Scientist: The target is a symmetrical bis(5'-nucleosyl)-tetraphosphatase from Bacillota: MNLETLSRKLSQTLSPPRFQHSLRVMNFARELARHYQIPEEPVAVAALMHDVAREKDGPEMLALASSYQIPILPLDKKAPVLLHGQVGAELLKREWAITAEPVLEAVAYHVTGAPKLGIVGELTIIADFAEPARQFFAAQVARELAFRNRLAALKYIYTQKIRYILDAGFLLHPLTLEARNMLLLNESGEE

The starting binder is a nanobody: EVQLVESGGGLVQPGGSLRLSCAASGFSLEYYLASWVRQAPGKGLEWVSYINSDGDTTNYADSVKGRFTISRDNSKNTLYLQMNSLRAEDTASYYCARTAQYSPGDIVWGQGTLVTVSS

Predicted starting complex, target first:
């Protein structure tokens, strides 16, 4: 799977601003992968491709989720954008010949998080939230934490997302709650 | 192409009213939180109001509460801000914005429309 070929095809699939965001996420995620001494390619592919389904409109997103047999929760009907991770992962498998499970998992759950997420998924979430063009305060904090302790960064990101969701009056996805709780339950056990 | 285009700004006397519109194109606004944000000359951004996707939850900054009303017409893909009892301190460029439910940093901004409240 050639990053240059994927990037060229993605640039024809996404709007220019979304494609540039995807490049920034990929570049930041690669920097994190080097820092944590893990293979760059799975992280780079996941980060580059994380938004592949992002620009599908609500009706199309719901139709794809249904055709892919992805469970559609009541909250997904109110906010179909929440599905773009899982729809994106299936799209990668079906139309992009991307089948590596760590990549598909990272893309599937980059929106909501998940309680049992591998490091590829963790770094993808961090890079999406904190890539260098993100100028809001929480992104700056998360970016600094990312190079100190990836799990602390992830906990901060889930906390900030939950606060934003509650303050804005949005529905909270169960996976986000479970993801944050799992990090808290594992804090004493991970060391 | 995802775009937000504001209109309805202009010069108005204190105590007057204006209605701002924000037309969305390239996406269905009904799935997003929509906001009005303003920037007074030489100042930072100030969040004015937001409205959830269904229109049944609205919120306002204390400085505009009771004078401004946010609304949306999802069938026209349009966000509105009714501004009454305008004051000089309301002078600003007004931007509409949409945000995804799970990504506070994933904001699409309009170009802005200038409101000047002056005698």
């Amino acid at each position: 799977m050639n990053l240059e070929t994927l990037s060229r095809k993605l640039s024809q699939t996404l709007s220019p601003p979304r494609f540039q965001h995807s490049l920034r996420v990929m570049n930041f995620a690669r920097e994190l992968a080097r820092h944590y001494q893990i293979p760059e390619e799975p992280v780079a592919v996941a980060a580059l491709m994380h938004d592949v389904a992002r620009e599908k409109d609500g009706p199309e997103m719901l139709a794809l989720a249904s055709s892919y047999q992805i469970p559609i929760l009541p909250l997904d009907k109110k906010a179909p954008v929440l599905l773009h991770g899982q729809v994106g992962a299936e799209l990668l498998k079906r139309e992009w010949a991307i089948t590596a499970e760590p990549v598909l998992e990272a893309v599937a759950y980059h929106v909501t998080g998940a309680p049992k997420l591998g490091i590829v998924g963790e770094l993808t979430i961090i890079a999406d939230f904190a890539e260098p063009a993100r100028q809001f305060f929480a992104a700056q904090v998360a970016r600094e934490l990312a190079f100190r302790n990836r799990l602390a960064a992830l906990k901060y990101i889930y906390t900030q997302k939950i606060r934003y969701i509650l303050d804005a009056g949005f529905l909270l996805h169960p996976l986000t709650l479970e993801a944050r709780n799992m990090l808290l339950l594992n804090e004493s056990g991970e060391e | 192409e995802v775009q937000l285009v504001e209109s309805g700004g202009g010069l108005v006397q204190p105590g007057g009213s204006l209605r701002l519109s924000c037309a969305a194109s390239g996406f269905s606004l009904e799935y997003y939180l929509a906001s009005w944000v303003r920037q007074a000359p030489g100042k930072g951004l100030e969040w004015v109001s937001y409205i959830n996707s269904d229109g049944d939850t609205t919120n306002y900054a204390d400085s505009v509460k009771g004078r401004f009303t946010i609304s949306r017409d999802n069938s026209k893909n349009t966000l509105y801000l009714q501004m009454n009892s305008l004051r000089a301190e309301d002078t600003a460029s007004y931007y509409c914005a949409r945000t995804a439910q799970y990504s506070p940093g994933d904001i699409v901004w309009g170009q802005g429309t200038l409101v000047t409240v002056s005698s």

Numbering is sequential along each chain, with no antibody scheme. What is the site like?

Colleague: It combines a largely hydrophobic patch, including target L82, Y164, I165 and F170, with basic R18, R54 and K78. All three binder CDRs touch it. Every structure and outcome here is a computed estimate, not a measurement. Each step modifies the best design so far, the template.

Scientist: Is binding better after A to L at position 100 and D to F at position 106?

Colleague: No, it is predicted to be far worse, with no reliable docking. In CDR3, A100 makes a backbone hydrogen bond to target Y164, and D106 forms salt bridges with target R18 and R54. Phenylalanine cannot pair with those charges, and leucine may crowd its neighbours.

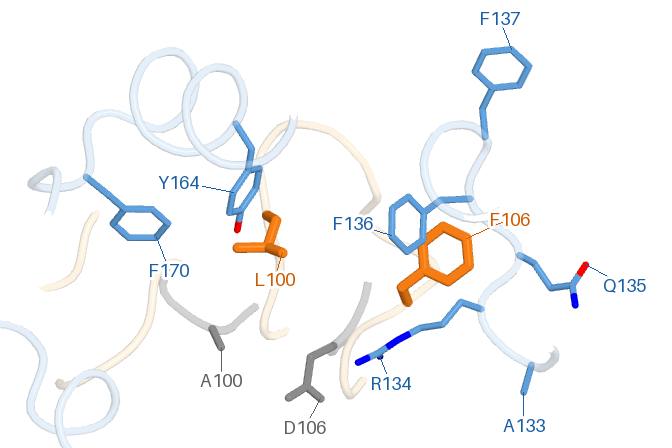
D106F and A100L overlaid on the template's pose near target R134, F136 and Y164, with old side chains gray, new ones orange and target residues blue. Throughout, dashed lines are the polar contacts of just the one model drawn; the text goes by what most predictions agree on, which may be fewer bonds.

Scientist: Do F to Y at position 27 and Y to E at position 50 weaken binding?

Colleague: Yes, the prediction says they do, and the pose becomes uncertain. F27 has no steady contact, but Y50 in CDR2 rests against target A168 and hydrogen bonds to the backbone of D167. Glutamate there may be repelled by that aspartate.

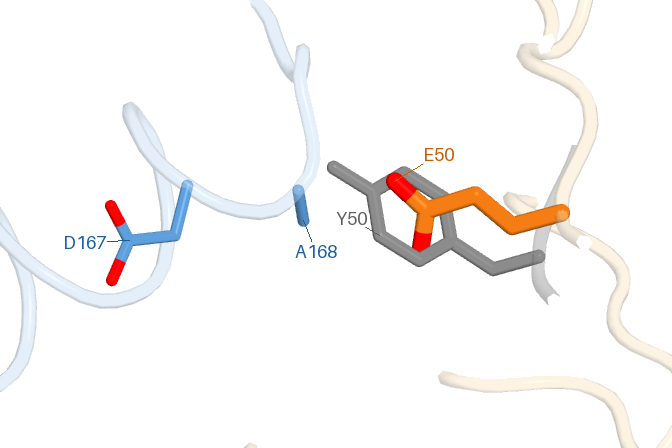
Y50E beside target D167 and A168.

Scientist: Evaluate the effect on affinity of S to V at position 28 and L to H at position 33.

Colleague: Predicted affinity decreases, and no clear pose emerges. Both lie in CDR1, where S28 has no stable partner and L33 touches target A168 and F170. Polar histidine may suit those nonpolar neighbours poorly, though valine could also be responsible.

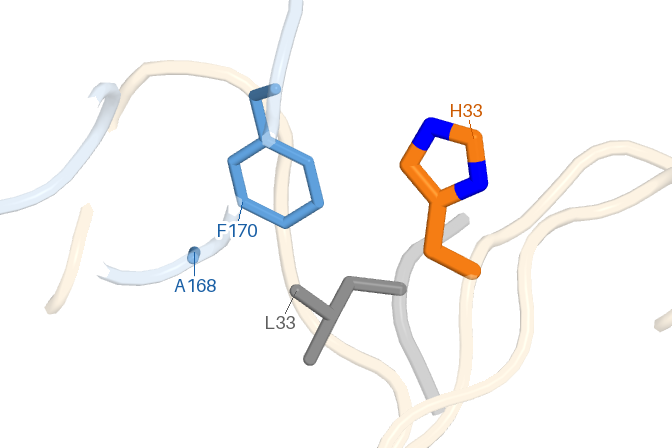
L33H beside target A168 and F170.

Scientist: How is the favourability of binding affected by L to I at position 33, G to L at position 105 and D to T at position 106?

Colleague: It drops sharply in the model, leaving the placement unresolved. Threonine removes the charge that D106 offers the target's arginines. The other changes may disturb L33's nonpolar contacts and G105's backbone hydrogen bond to target R134.

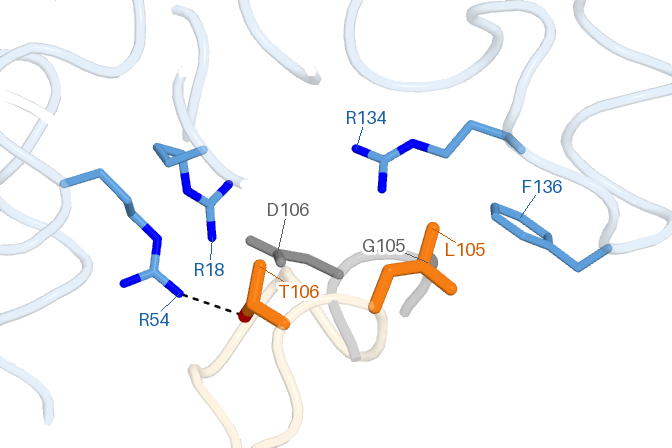
D106T and G105L with target R18, R54, R134 and F136.

Scientist: How do S to T at position 28 and Q to A at position 101 alter recognition of the target?

Colleague: Predicted recognition improves, and this becomes the template. T28 gains a hydrogen bond to target D57. A101 keeps glutamine's contact with target F170 and adds L82, perhaps because a small nonpolar group settles closer. Binder Y102 also trades contacts with target V111 and T176 for a hydrogen bond to the L171 backbone. Either substitution could account for the gain.

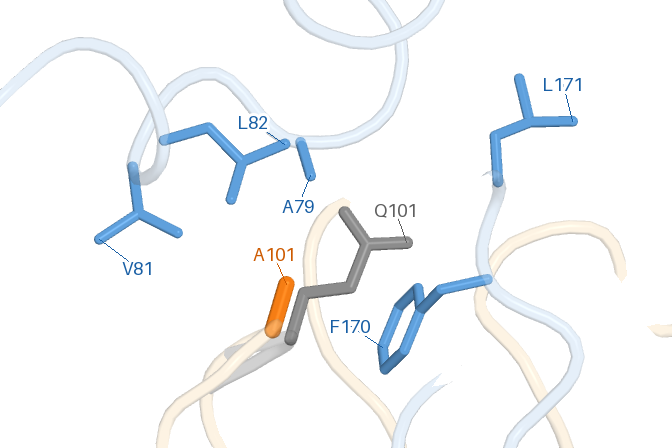
Q101A among target V81, L82, F170 and L171.

Scientist: Is binding better after F to R at position 27 and Y to S at position 102?

Colleague: No, it is expected to be much worse, without a dependable pose. F27 only grazes target D57, whereas Y102 nestles against target L82, I165 and H173 and hydrogen bonds to the backbone there. Serine probably leaves that pocket empty.

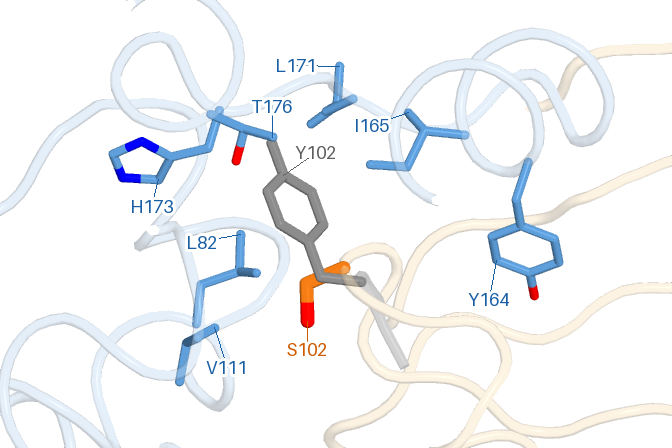
Y102S among target L82, I165, L171 and H173.

Scientist: Do T to R at position 28 and Y to W at position 102 weaken binding?

Colleague: Yes, greatly, by prediction, and docking is uncertain. Tryptophan is aromatic but wider than tyrosine and lacks its hydroxyl, so the pocket may require a particular shape. Arginine also replaces the threonine bonded to target D57.

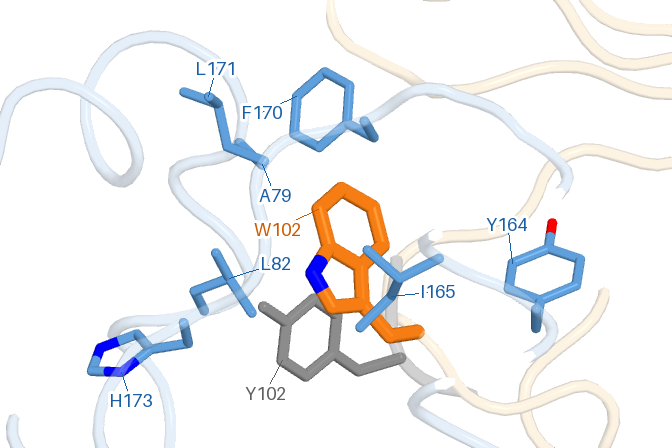
Y102W among target L82, Y164, I165 and H173.

Scientist: What happens to affinity with Y to W at position 32, Y to L at position 102 and G to S at position 105?

Colleague: Computed affinity falls steeply, with no settled pose. Y32 merely brushes target R54 and F170, and serine could in principle keep G105's backbone bond. I suspect leucine most, since it lacks Y102's reach and hydroxyl.

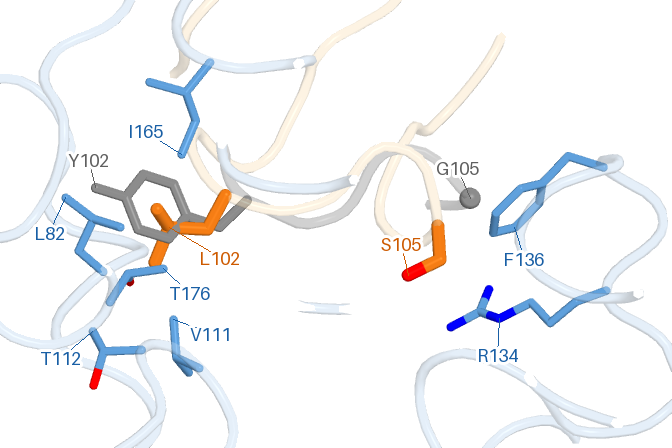
Y102L and G105S with target L82, I165, R134 and F136.

Scientist: How is favourability affected by R to A at position 98, A to L at position 100, P to G at position 104 and D to R at position 106?

Colleague: It goes far down in the prediction, and the pose is lost. Removing R98 should ease repulsion from target R54, but R106 puts a positive charge where an acid pairs with R18 and R54. Leucine again enlarges position 100, and glycine removes the ring touching target F136 and Y164.

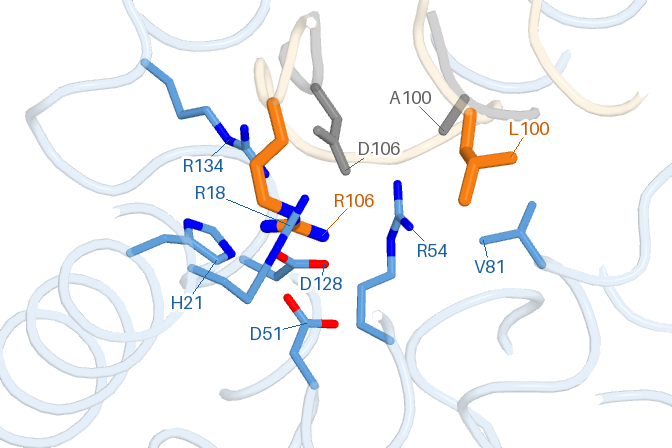
D106R and A100L overlaid on the template's pose near target R18, R54 and R134.

Scientist: How does recognition change with A to K at position 100, Y to V at position 102 and S to I at position 103?

Colleague: Modelled recognition worsens greatly, with no trustworthy placement. Valine is probably too short for Y102's pocket, and lysine brings bulk and positive charge to a basic site. S103 has only slight contact with target R134 and Y164.

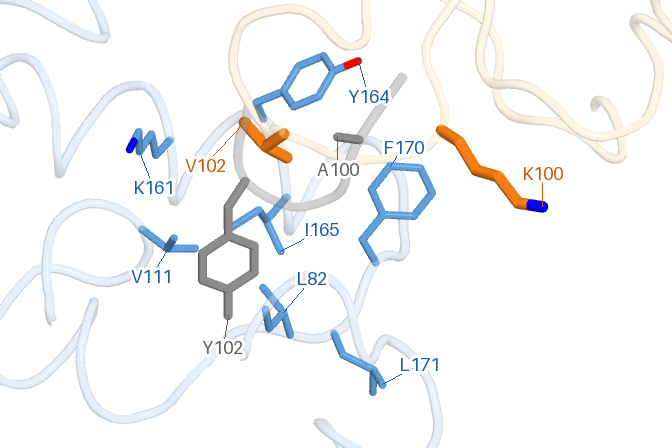
Y102V and A100K with target L82, K161, Y164 and I165.

Scientist: Is binding better after L to Q at position 33, R to Y at position 98 and P to Q at position 104?

Colleague: No, the prediction is far worse and gives no firm pose. Polar glutamines replace nonpolar contacts with target F170 and Y164. Losing R98 beside target R54 does not rescue the combination, and the contacts identify no single cause.

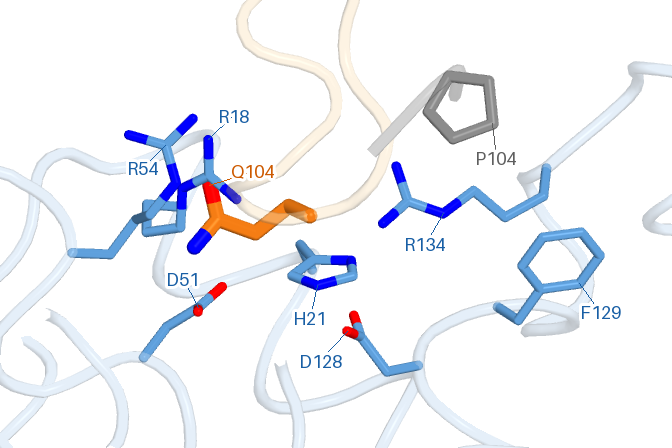
P104Q overlaid on the template's pose near target R18, R54 and R134.

Scientist: Do T to Y at position 99, A to S at position 100 and G to H at position 105 weaken binding?

Colleague: No, they are predicted to strengthen it, and all enter the template. Position 99 moves its contact from target Y164 to F170, while S100 keeps the backbone bond to Y164. H105 exchanges glycine's bond to target R134 for contact with F136, so ring packing may help. Binder Y31 gains target P59 and L62, although binder Y50 loses its contacts.

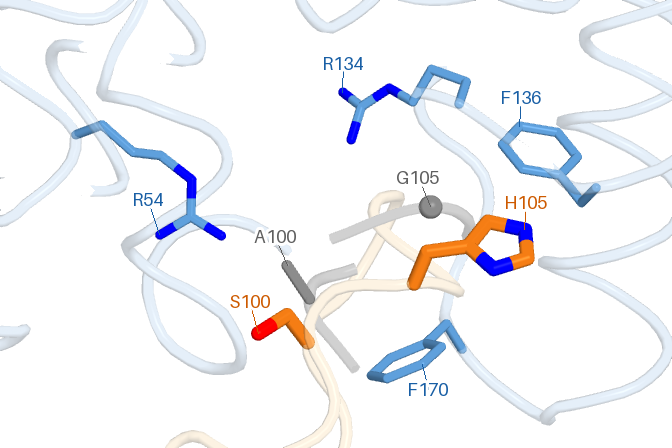
A100S and G105H with target R54, R134, F136 and F170.

Scientist: Evaluate the effect on affinity of Y to V at position 31 and Y to R at position 102.

Colleague: Expected affinity decreases markedly, and docking is unreliable. Y31 covers target G58, P59, L62 and P80, a surface valine probably cannot span. Arginine at 102 would have to bury a charge among target L82, V111 and I165.

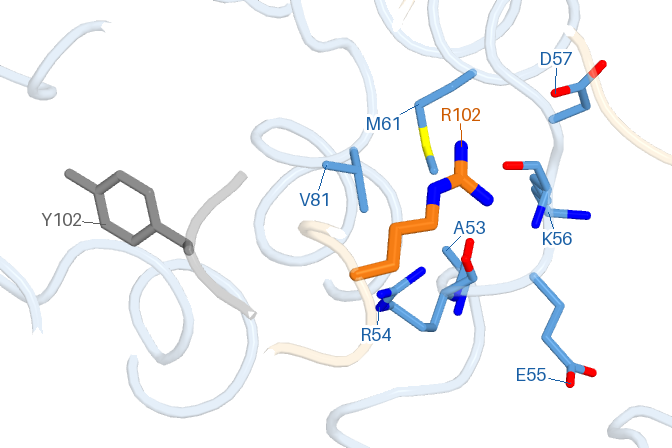
Y102R overlaid on the template's pose near target R54, D57 and V81.

Scientist: How is favourability affected by F to L at position 27 and S to A at position 100?

Colleague: It goes down in the model. L27 skims target D57 as phenylalanine does, and A100 retains the backbone bond to target Y164. Binder Y31 loses target L62, but the contacts otherwise explain little.

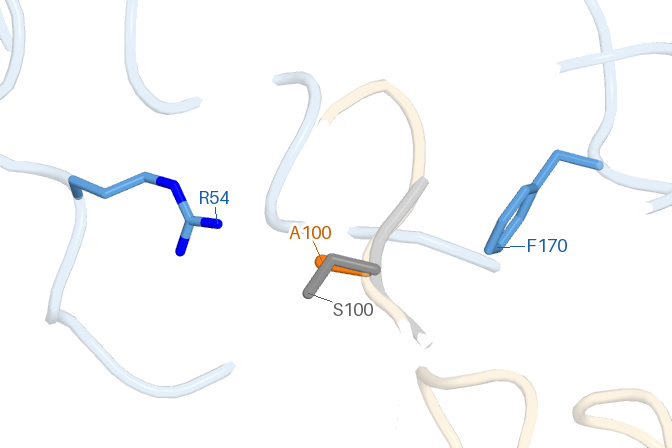
S100A near target R54 and F170.

Scientist: How is recognition altered by T to W at position 28, L to T at position 33, D to Y at position 54 and Y to Q at position 99?

Colleague: Predicted recognition is much poorer, with the placement in doubt. The changes remove T28's hydroxyl beside target D57 and D54's salt bridge partner charge for target K78. They also replace L33 and Y99, which touch target F170. Any of these could contribute.

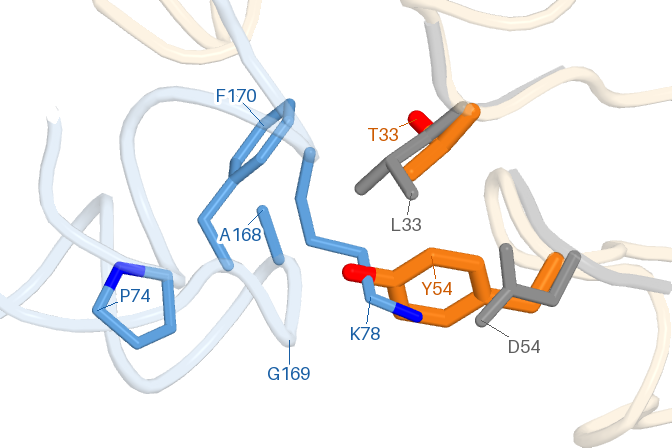
L33T and D54Y overlaid on the template's pose near target K78, A168 and F170.

Scientist: Is binding better after T to Y at position 28, Y to T at position 99 and P to W at position 104?

Colleague: No, it is computed to be far worse, with no convincing pose. T99 is tolerated in earlier templates, so I suspect the large rings. They may not fit where T28 bonds to target D57 and P104 meets target Y164.

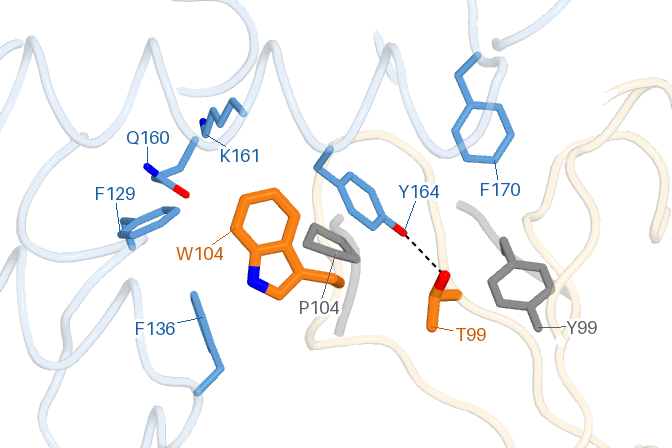
P104W and Y99T with target F136, Y164 and F170.

Scientist: Do L to G at position 33, S to P at position 53, S to D at position 103 and P to E at position 104 weaken binding?

Colleague: No, predicted binding is far stronger, and all are kept. G33 nearly lets go of target F170, while P53, replacing a serine that skims target K78, now lies against F170. Binder N52 gains a hydrogen bond to the target's G169 backbone and Y50 regains A168, though Y99 loses F170. Glycine may make room for CDR2.

E104 keeps proline's contact with target Y164, and D103 lightly touches target R18 and R134. The acids may complement this basic region, although neither shows a salt bridge. No substitution can be credited alone, but L33 and P104 are evidently replaceable.

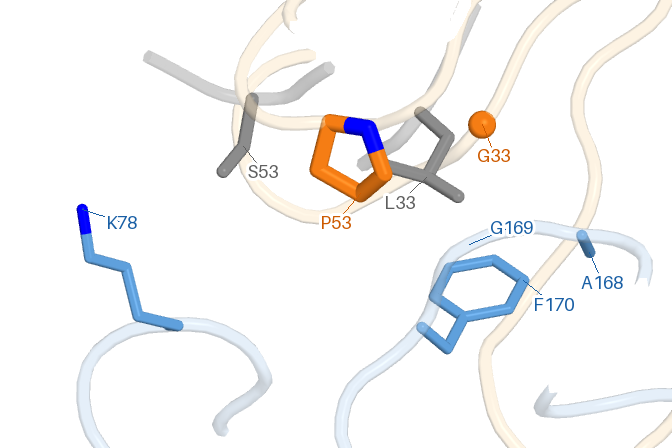
L33G and S53P with target K78, A168, G169 and F170.

Scientist: Which design is best overall?

Colleague: That last one, which has a confidently modelled interface and is predicted to bind far better than the start: EVQLVESGGGLVQPGGSLRLSCAASGFTLEYYGASWVRQAPGKGLEWVSYINPDGDTTNYADSVKGRFTISRDNSKNTLYLQMNSLRAEDTASYYCARYSAYDEHDIVWGQGTLVTVSS

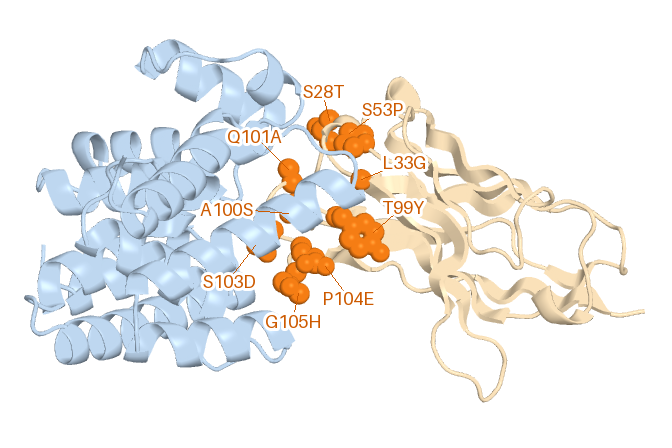
The final complex, with the target pale blue, the binder pale orange and side chains that differ from the start as orange spheres.

Scientist: What does this target want from a binder?

Colleague: The predictions favour tyrosine at 102, filling the pocket of target L82, V111, T112 and I165 and hydrogen bonding to H173 and T176. They favour acids at 106, facing target R18 and R54, and at 54, facing K78. Small residues suit 100 and 101, with S100 finally hydrogen bonding to target R54 and A101 touching F170.

Around this core, they favour T28 for target D57, rings at 31, 50 and 105 for target P80, A168 and F136, and N52 for the target's G169 backbone. G33, P53, D103 and E104 are favoured as a set.

The changes to avoid are replacing Y102, removing the paired acids, and adding bulk at 28 or 100. Each comes with poorer predictions, but always alongside other substitutions, so these rules remain inferences.